Biochemist: The target is a toxin of the RelE/ParE family from an unclassified Adlercreutzia, and the binder is an 85-residue minibinder. The surface it covers has a greasy, partly aromatic middle and a polar rim with several positive charges. These are the two starting sequences.

Target: MRPREVLLLDDAIADLRDIRQHIYEVSRSRTVADKYLKRLRYGLRHLDYTAEACPRYRREDGGETPYRFTPLGHYIAFFIVEDDVVKVDRILHSRRDFGRALGGSGLGYN
Starting binder: GPVEIVDLLEALRRLEKAETPAEAAEILRRMADAAEAGKLITGGLTPDEQVELVDRVFMRRAAEGYGTPSAVPAYGRLRSAILDQ

The predicted pose of the binder on its target:
Amino acid sequence: MRPREVLLLDDAIADLRDIRQHIYEVSRSRTVADKYLKRLRYGLRHLDYTAEACPRYRREDGGETPYRFTPLGHYIAFFIVEDDVVKVDRILHSRRDFGRALGGSGLGYN
Amino acid sequence: GPVEIVDLLEALRRLEKAETPAEAAEILRRMADAAEAGKLITGGLTPDEQVELVDRVFMRRAAEGYGTPSAVPAYGRLRSAILDQ
């Protein structure tokens, strides 16, 4: 049995860049911001084996989505599991309105 | 009415036993309200330790299919309230 490859999609990459910028602005340190980003990316590595064990995200009306989720520092990562890959679509602050953030284009990767 | 004082560990025990999404969401909302009001009793745990416990209980219950997937907004709010202390 092989682990799945964990891939960051474009929107997740953009989310990480926004997070890095925010940490840089608060800390005034490129080193602190870069280390924080590395920790977040490292925190996703467990999805190679564990993604199917993570809970599914359902809309509040009970409607299904393709997303599962896992906590990641101050954020929650939302991802889709496929045969050989885990596609991380968004990395959203825990206080965000997830329904709005994930529902804007349905299964949109941007 | 005034925000109730909530003990973190006791609330998590109730979350562990929640049988419906609505029950889980209510427990999480009460914890989040208390945390935001400075009324969450944490027993000296750091914010990181508090979130680790919340994550462990919620993620296990959600993965078991017992009543928590629709509670994700309340869970996220609670996490934010704890971590932003």

How does the binder sit on that surface?

Structural biologist: Mostly through its third and fourth helices. Binder Val72, Phe58 and Met59 lie over the target's Phe69 and its neighbours, including Tyr57, Pro71 and Phe98. Around them, binder Arg79 and Ser80 hydrogen-bond near target Gly73, Ser94 and Arg95, and binder Glu36 forms a salt bridge with Arg95. All of this, the structures and the binding verdicts alike, comes from prediction; nothing here has been measured.

Biochemist: Start in the greasy middle. Val72 is on helix 4, facing target Tyr57, Phe69 and Phe98. What does Val72 to Ala do?

Structural biologist: Predicted binding becomes far weaker, so Val72 stays. Valine touches all three aromatic residues, whereas the model finds no reliable placement for alanine. Probably the smaller side chain fills too little of this nonpolar spot.

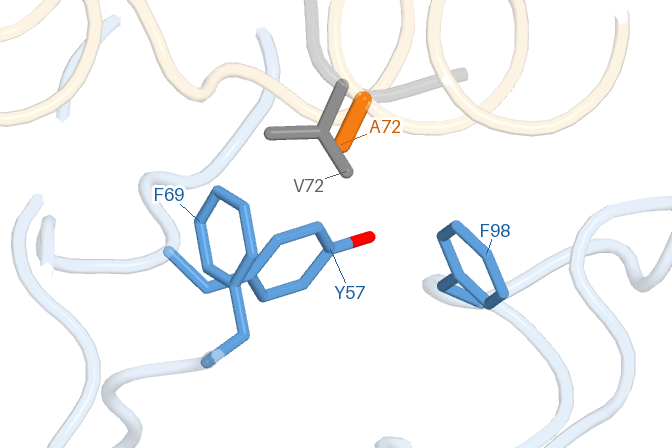
Close-up of Val72 to Ala, with the old side chain in gray, the new one in orange and the target's Tyr57, Phe69 and Phe98 in blue. The close-ups each come from a single predicted structure, whose polar contacts are dashed; the text goes by what most predictions agree on, which may be fewer bonds.

Biochemist: Further along helix 4, Leu83 rests against target His74. What about Leu83 to Gln?

Structural biologist: The modelled interaction gets stronger, and Gln83 enters the reference. Glutamine still lies against His74, but also hydrogen-bonds to it and to the backbone of target Gly73. Elsewhere, binder Ala62 now touches target Phe69, and binder Thr68 touches target Glu60. A polar side chain plausibly suits this polar edge.

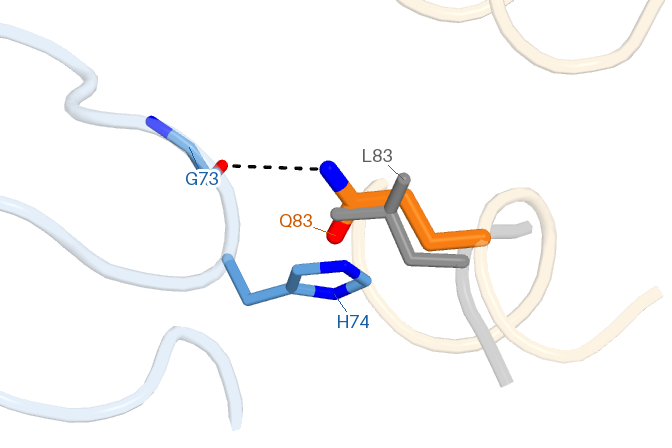
Close-up of Leu83 to Gln beside the target's Gly73 and His74.

Biochemist: The next step pairs two replacements on helix 4: Gly76 to Ala, close to target Ile76, Ser94 and Arg95, and Gln83 back to Leu.

Structural biologist: Predicted binding is far stronger, and both replacements are carried forward. Gly76 hardly met the target; Ala76 sits against target Ile76, Ser94 and Phe98. Leu83 gives up glutamine's hydrogen bonds but touches Gly73 and His74. Nearby, binder Thr68 gains a hydrogen bond to target Glu60, Pro69 reaches Tyr57 and Tyr75 reaches Pro71, while Arg79 loses its hydrogen bond to Ser94.

Biochemist: Can the two be separated?

Structural biologist: Not within this step. But with Leu83 restored, the new reference differs from the starting binder only by Ala76, and it is predicted to bind better. So Ala76 helps when Leu83 is present, probably because its small nonpolar group fills a gap.

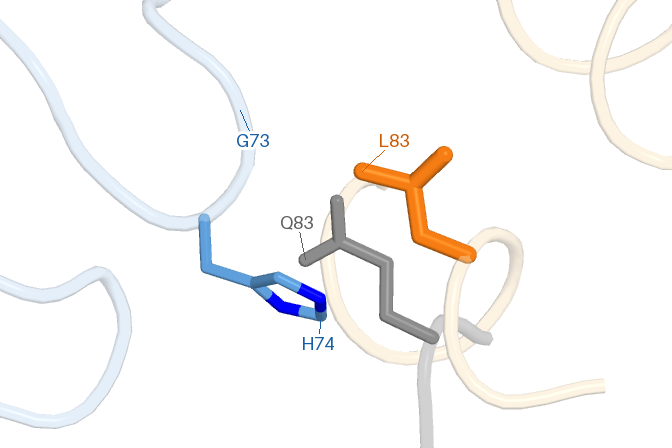
Close-up of Gln83 to Leu beside the target's Gly73 and His74.

Biochemist: On helix 3, Ala63 sits at the margin, just grazing target Pro55. What does Ala63 to Lys do?

Structural biologist: Predicted binding is essentially unchanged, and Ala63 stays. Lysine lies against Pro55 and hydrogen-bonds to the backbone of target Ala53, while binder Tyr75 loses its contact with target Ile76. The new contacts bring no predicted gain.

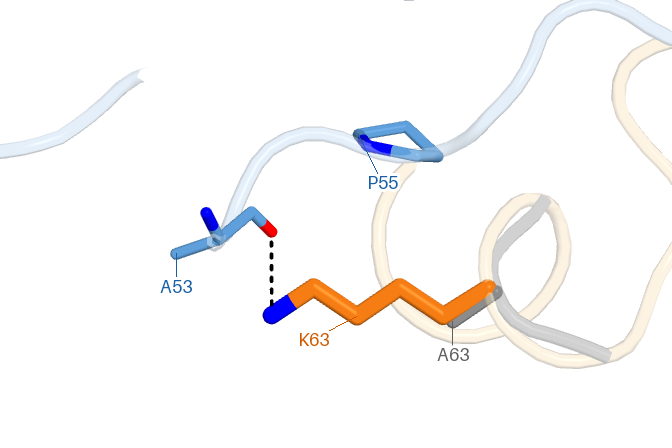
Close-up of Ala63 to Lys with the target's Ala53 and Pro55.

Biochemist: Back to Ala76, now touching target Ile76, Ser94 and Phe98. What if it becomes Lys?

Structural biologist: The modelled interaction gets far weaker, and Ala76 is retained. No dependable position is predicted for the lysine. A long, charged side chain is likely a poor match for a spot that alanine fills against Ile76 and Phe98.

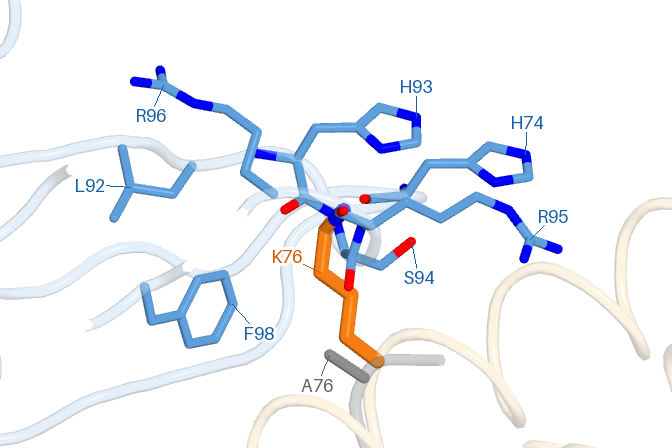
Close-up of Ala76 to Lys, the variant laid onto the earlier design's pose, with the target's His74, Leu92, His93, Ser94, Arg95, Arg96 and Phe98.

Biochemist: Met59, on helix 3, spans target Pro55, Phe69 and Pro71. Does Met59 to Leu matter?

Structural biologist: Hardly: predicted binding holds level, and the reference keeps Met59. Leucine touches Pro55 but no longer Phe69 or Pro71. Those lost contacts do not show up as a predicted cost, perhaps because the side chain is still nonpolar.

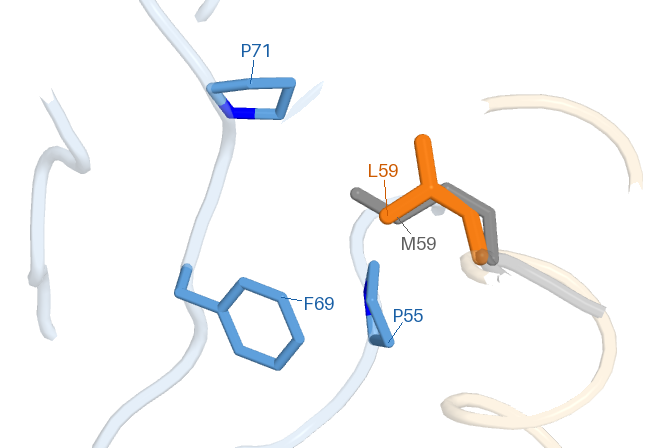
Close-up of Met59 to Leu with the target's Pro55, Phe69 and Pro71.

Biochemist: Pro69 is in the loop before helix 4, against target Tyr57, Arg59 and Glu60. What follows from Pro69 to Glu?

Structural biologist: Stronger predicted binding, so Glu69 joins the reference. It still lies against Tyr57 and Arg59, and its side chain hydrogen-bonds to target Tyr109 and to the backbone of target Glu60. The binder's backbone here also pairs with that of target Arg58. Binder Tyr75 loses target Ile76 again. The added polar contacts are a likely reason for the gain.

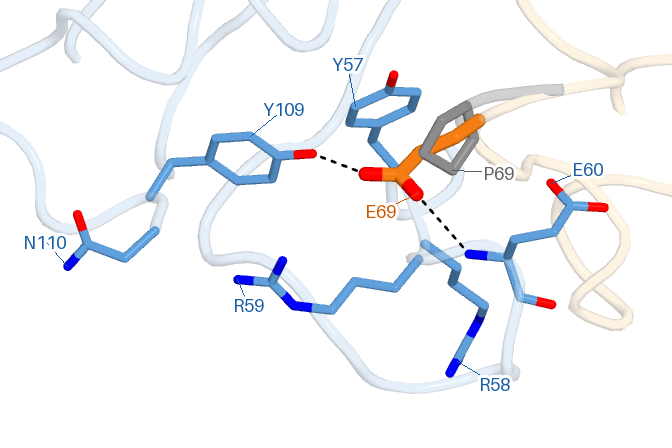
Close-up of Pro69 to Glu with the target's Tyr57, Arg58, Arg59, Glu60, Tyr109 and Asn110.

Biochemist: Arg79, on helix 4, lies against target Pro71 and hydrogen-bonds to the backbone of Gly73. How does Arg79 to Gln fare?

Structural biologist: It weakens the modelled interaction, and Arg79 remains. Glutamine has no lasting contact with the target, so both of arginine's are gone. Being shorter, it may simply not reach.

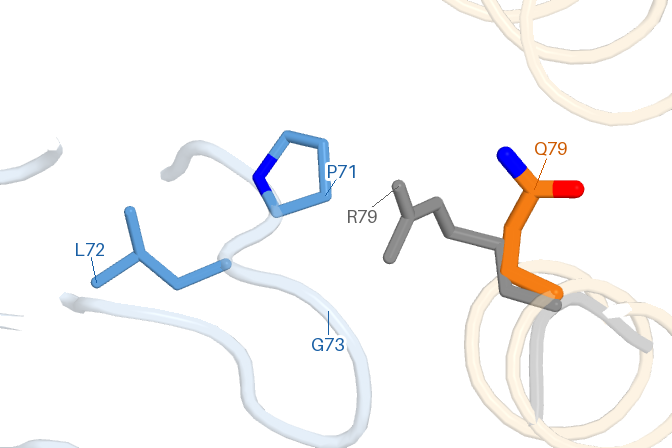
Close-up of Arg79 to Gln with the target's Pro71, Leu72 and Gly73.

Biochemist: At position 59 again, what about a charge, Met59 to Asp?

Structural biologist: Predicted binding falls a long way, and Met59 stays. Aspartate does form a salt bridge with target Arg56, hydrogen-bonds to that residue's backbone and touches Pro55. But contact with Phe69 and Pro71 is lost, the whole pose shifts, and the salt bridge between binder Glu36 and target Arg95 disappears. A charge probably sits badly in this largely nonpolar patch, and the new salt bridge doesn't make up for it.

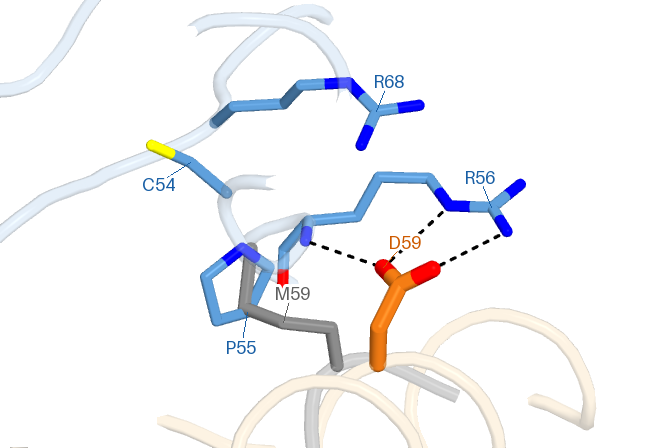
Close-up of Met59 to Asp, the old binder laid onto the new pose, with the target's Cys54, Pro55, Arg56 and Arg68.

Biochemist: Now a pair: Glu36 to Asn on helix 2, which removes the partner of target Arg95, and Tyr75 to Val on helix 4, where tyrosine touches target Pro71.

Structural biologist: Together they leave predicted binding about where it was, and neither is adopted. Neither new side chain keeps a steady contact, so a salt bridge and an aromatic contact vanish at no visible cost. Each may matter little, or their effects may offset; the pair can't tell us which.

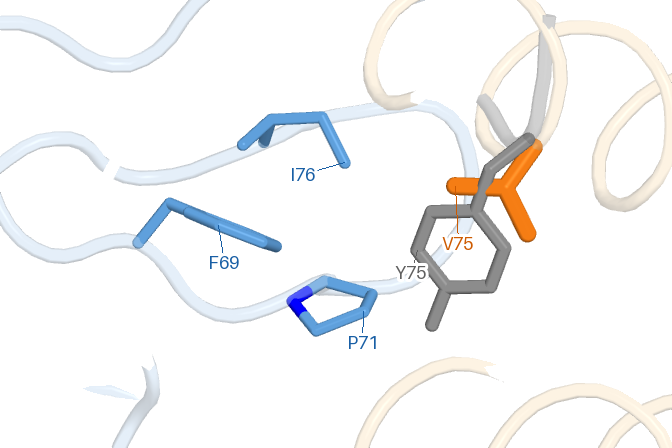
Close-up of Tyr75 to Val with the target's Phe69, Pro71 and Ile76.

Biochemist: Another pair on helix 4: Tyr75 to Ala, and Arg77 to Lys, where arginine only brushes target Ser94.

Structural biologist: This time the modelled interaction is weaker, and the reference is unchanged. Ala75 makes no steady contact, and Lys77 merely skims Ser94 and Arg95. The loss can't be assigned to either replacement. Losing Pro71 isn't a full explanation, since Val75 lost it too, alongside Asn36, without a predicted penalty.

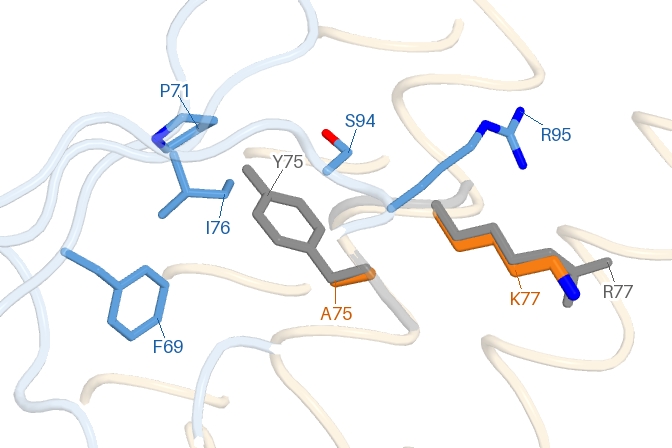
Close-up of Arg77 to Lys and Tyr75 to Ala with the target's Phe69, Pro71, Ile76, Ser94 and Arg95.

Biochemist: Is the charge at position 69 needed? Try Glu69 to Leu.

Structural biologist: Predicted binding is weaker with leucine, so Glu69 stays. Leucine keeps Tyr57, Arg59 and the backbone pairing with Arg58, and even adds target Asn110. What it lacks are the hydrogen bonds to Tyr109 and the Glu60 backbone, which plausibly accounts for the drop.

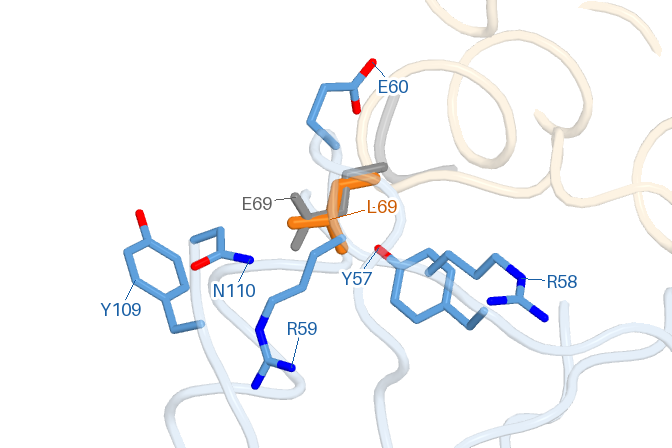
Close-up of Glu69 to Leu with the target's Tyr57, Arg58, Arg59, Glu60, Tyr109 and Asn110.

Biochemist: Ala62, on helix 3, is tucked against target Pro55 and Phe69. What does Ala62 to Gln do?

Structural biologist: It makes predicted binding far weaker, and Ala62 is kept. Glutamine touches Pro55 but not Phe69, and binder Met59 loses both Phe69 and Pro71. A new salt bridge between binder Asp84 and target Arg95 doesn't rescue it. The larger, polar side chain probably disturbs a close nonpolar fit.

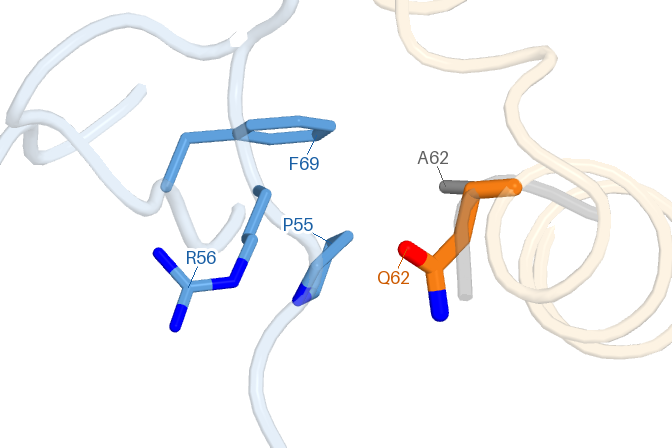
Close-up of Ala62 to Gln with the target's Pro55, Arg56 and Phe69.

Biochemist: Next, Glu69 to Met together with Ser70 to Ala. Ser70 begins helix 4 and hydrogen-bonds to target Glu60 through both its backbone and its side chain.

Structural biologist: No real change in predicted binding, and neither replacement is taken up. Met69 keeps Tyr57, Arg59 and the backbone pairing with Arg58 but loses glutamate's side-chain hydrogen bonds; Ala70 keeps only the backbone one to Glu60. Leucine alone at 69 was weaker, so either methionine is better tolerated or Ala70 compensates. The contacts don't settle it.

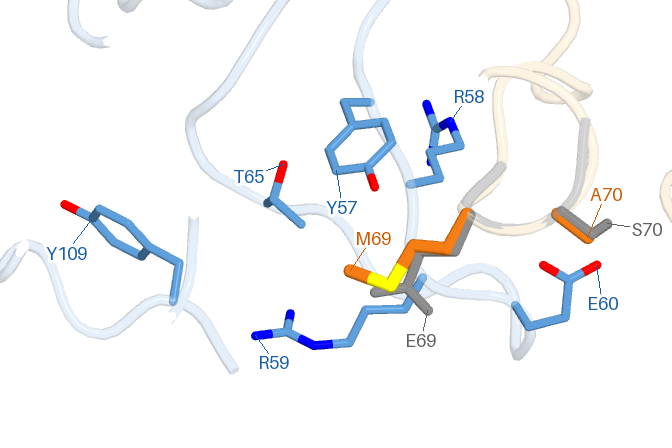
Close-up of Glu69 to Met and Ser70 to Ala with the target's Tyr57, Arg58, Arg59, Glu60, Thr65 and Tyr109.

Biochemist: A smaller nonpolar residue at 59, then: Met59 to Val?

Structural biologist: The prediction is again level, and Met59 stays in place. Valine only grazes Pro55, and several neighbouring contacts go: Ala62 with Phe69, Glu69 with Tyr109, Tyr75 with Pro71. The contact list alone would suggest a loss, so it doesn't explain this result.

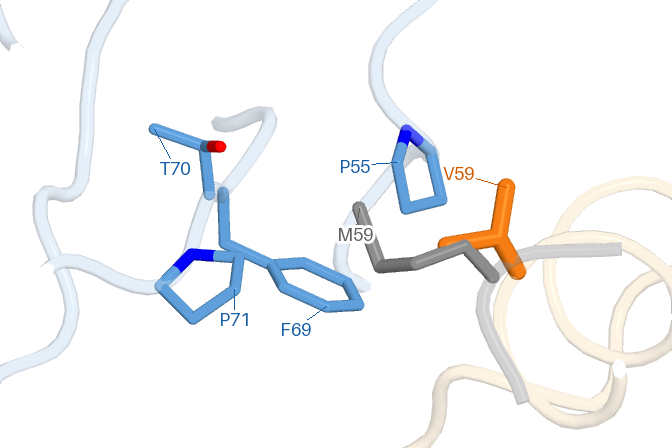
Close-up of Met59 to Val with the target's Pro55, Phe69, Thr70 and Pro71.

Biochemist: And Arg77 by itself, replaced with Leu?

Structural biologist: Predicted binding doesn't move appreciably, and Arg77 remains. Leucine lies against target Arg95, where arginine only brushed Ser94. That extra contact seems to be worth little.

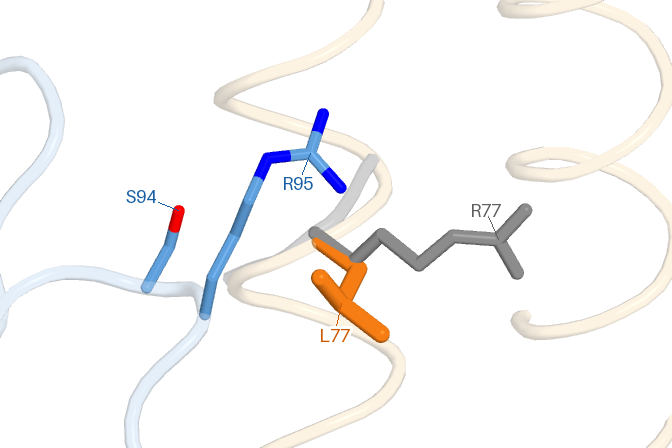
Close-up of Arg77 to Leu with the target's Ser94 and Arg95.

Biochemist: Position 76 has aromatic neighbours on the target. What about Ala76 to Phe?

Structural biologist: The modelled interaction weakens, so Ala76 stays. Phenylalanine reaches target Tyr57, Phe69 and Phe98 but leaves Ile76 and Ser94. The pose shifts, and the Glu36 salt bridge with Arg95 is lost, as are the contacts of Met59 and Ala62 with Phe69. The ring is probably too large for the space.

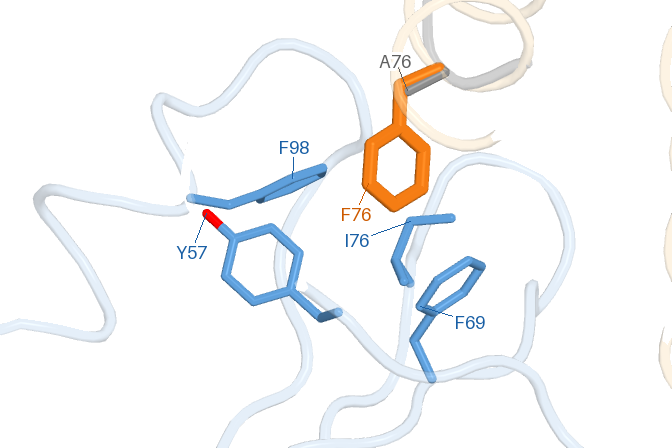
Close-up of Ala76 to Phe, the old binder laid onto the new pose, with the target's Tyr57, Phe69, Ile76 and Phe98.

Biochemist: Which design comes out best overall?

Structural biologist: The reference carrying Ala76 and Glu69, with leucine back at 83. Its predicted binding is far stronger than the starting binder's.

Best design: GPVEIVDLLEALRRLEKAETPAEAAEILRRMADAAEAGKLITGGLTPDEQVELVDRVFMRRAAEGYGTESAVPAYARLRSAILDQ

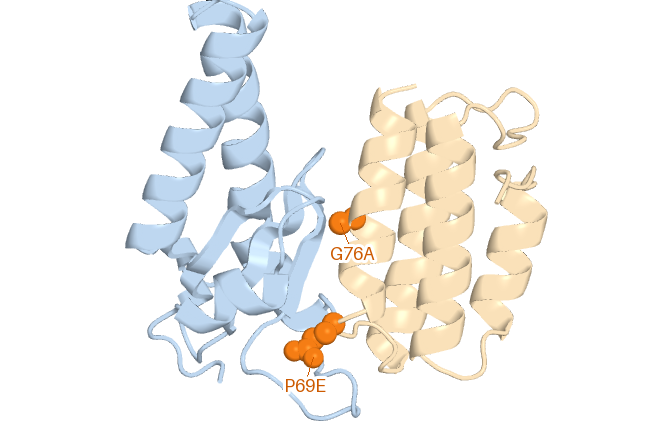
The whole final complex, with the target in pale blue, the binder in pale orange and the side chains that differ from the start as orange spheres.

Biochemist: So what does this target want from a binder?

Structural biologist: The predictions favor a close nonpolar fit over target Tyr57, Phe69, Pro71 and Phe98. Binder position 72 wants valine rather than alanine, and 62 wants small alanine rather than glutamine. Position 76 also wants alanine: lysine and phenylalanine both weaken the prediction. Position 59 accepts methionine, leucine or valine, but not aspartate.

Around that core, polar contacts help in particular places. Arginine is favored over glutamine at 79, near Pro71 and Gly73. At 69, glutamate beats proline and leucine, though methionine held level when paired with Ala70. At 83, glutamine beat leucine before Ala76 was present; the two haven't been compared since.

Positions 63 and 77 look permissive, at least to the single replacements tried, while 36, 70 and 75 remain unclear because they changed only in pairs. Above all, the predictions advise against putting charge or bulk into the tight nonpolar centre, even when it brings new contacts.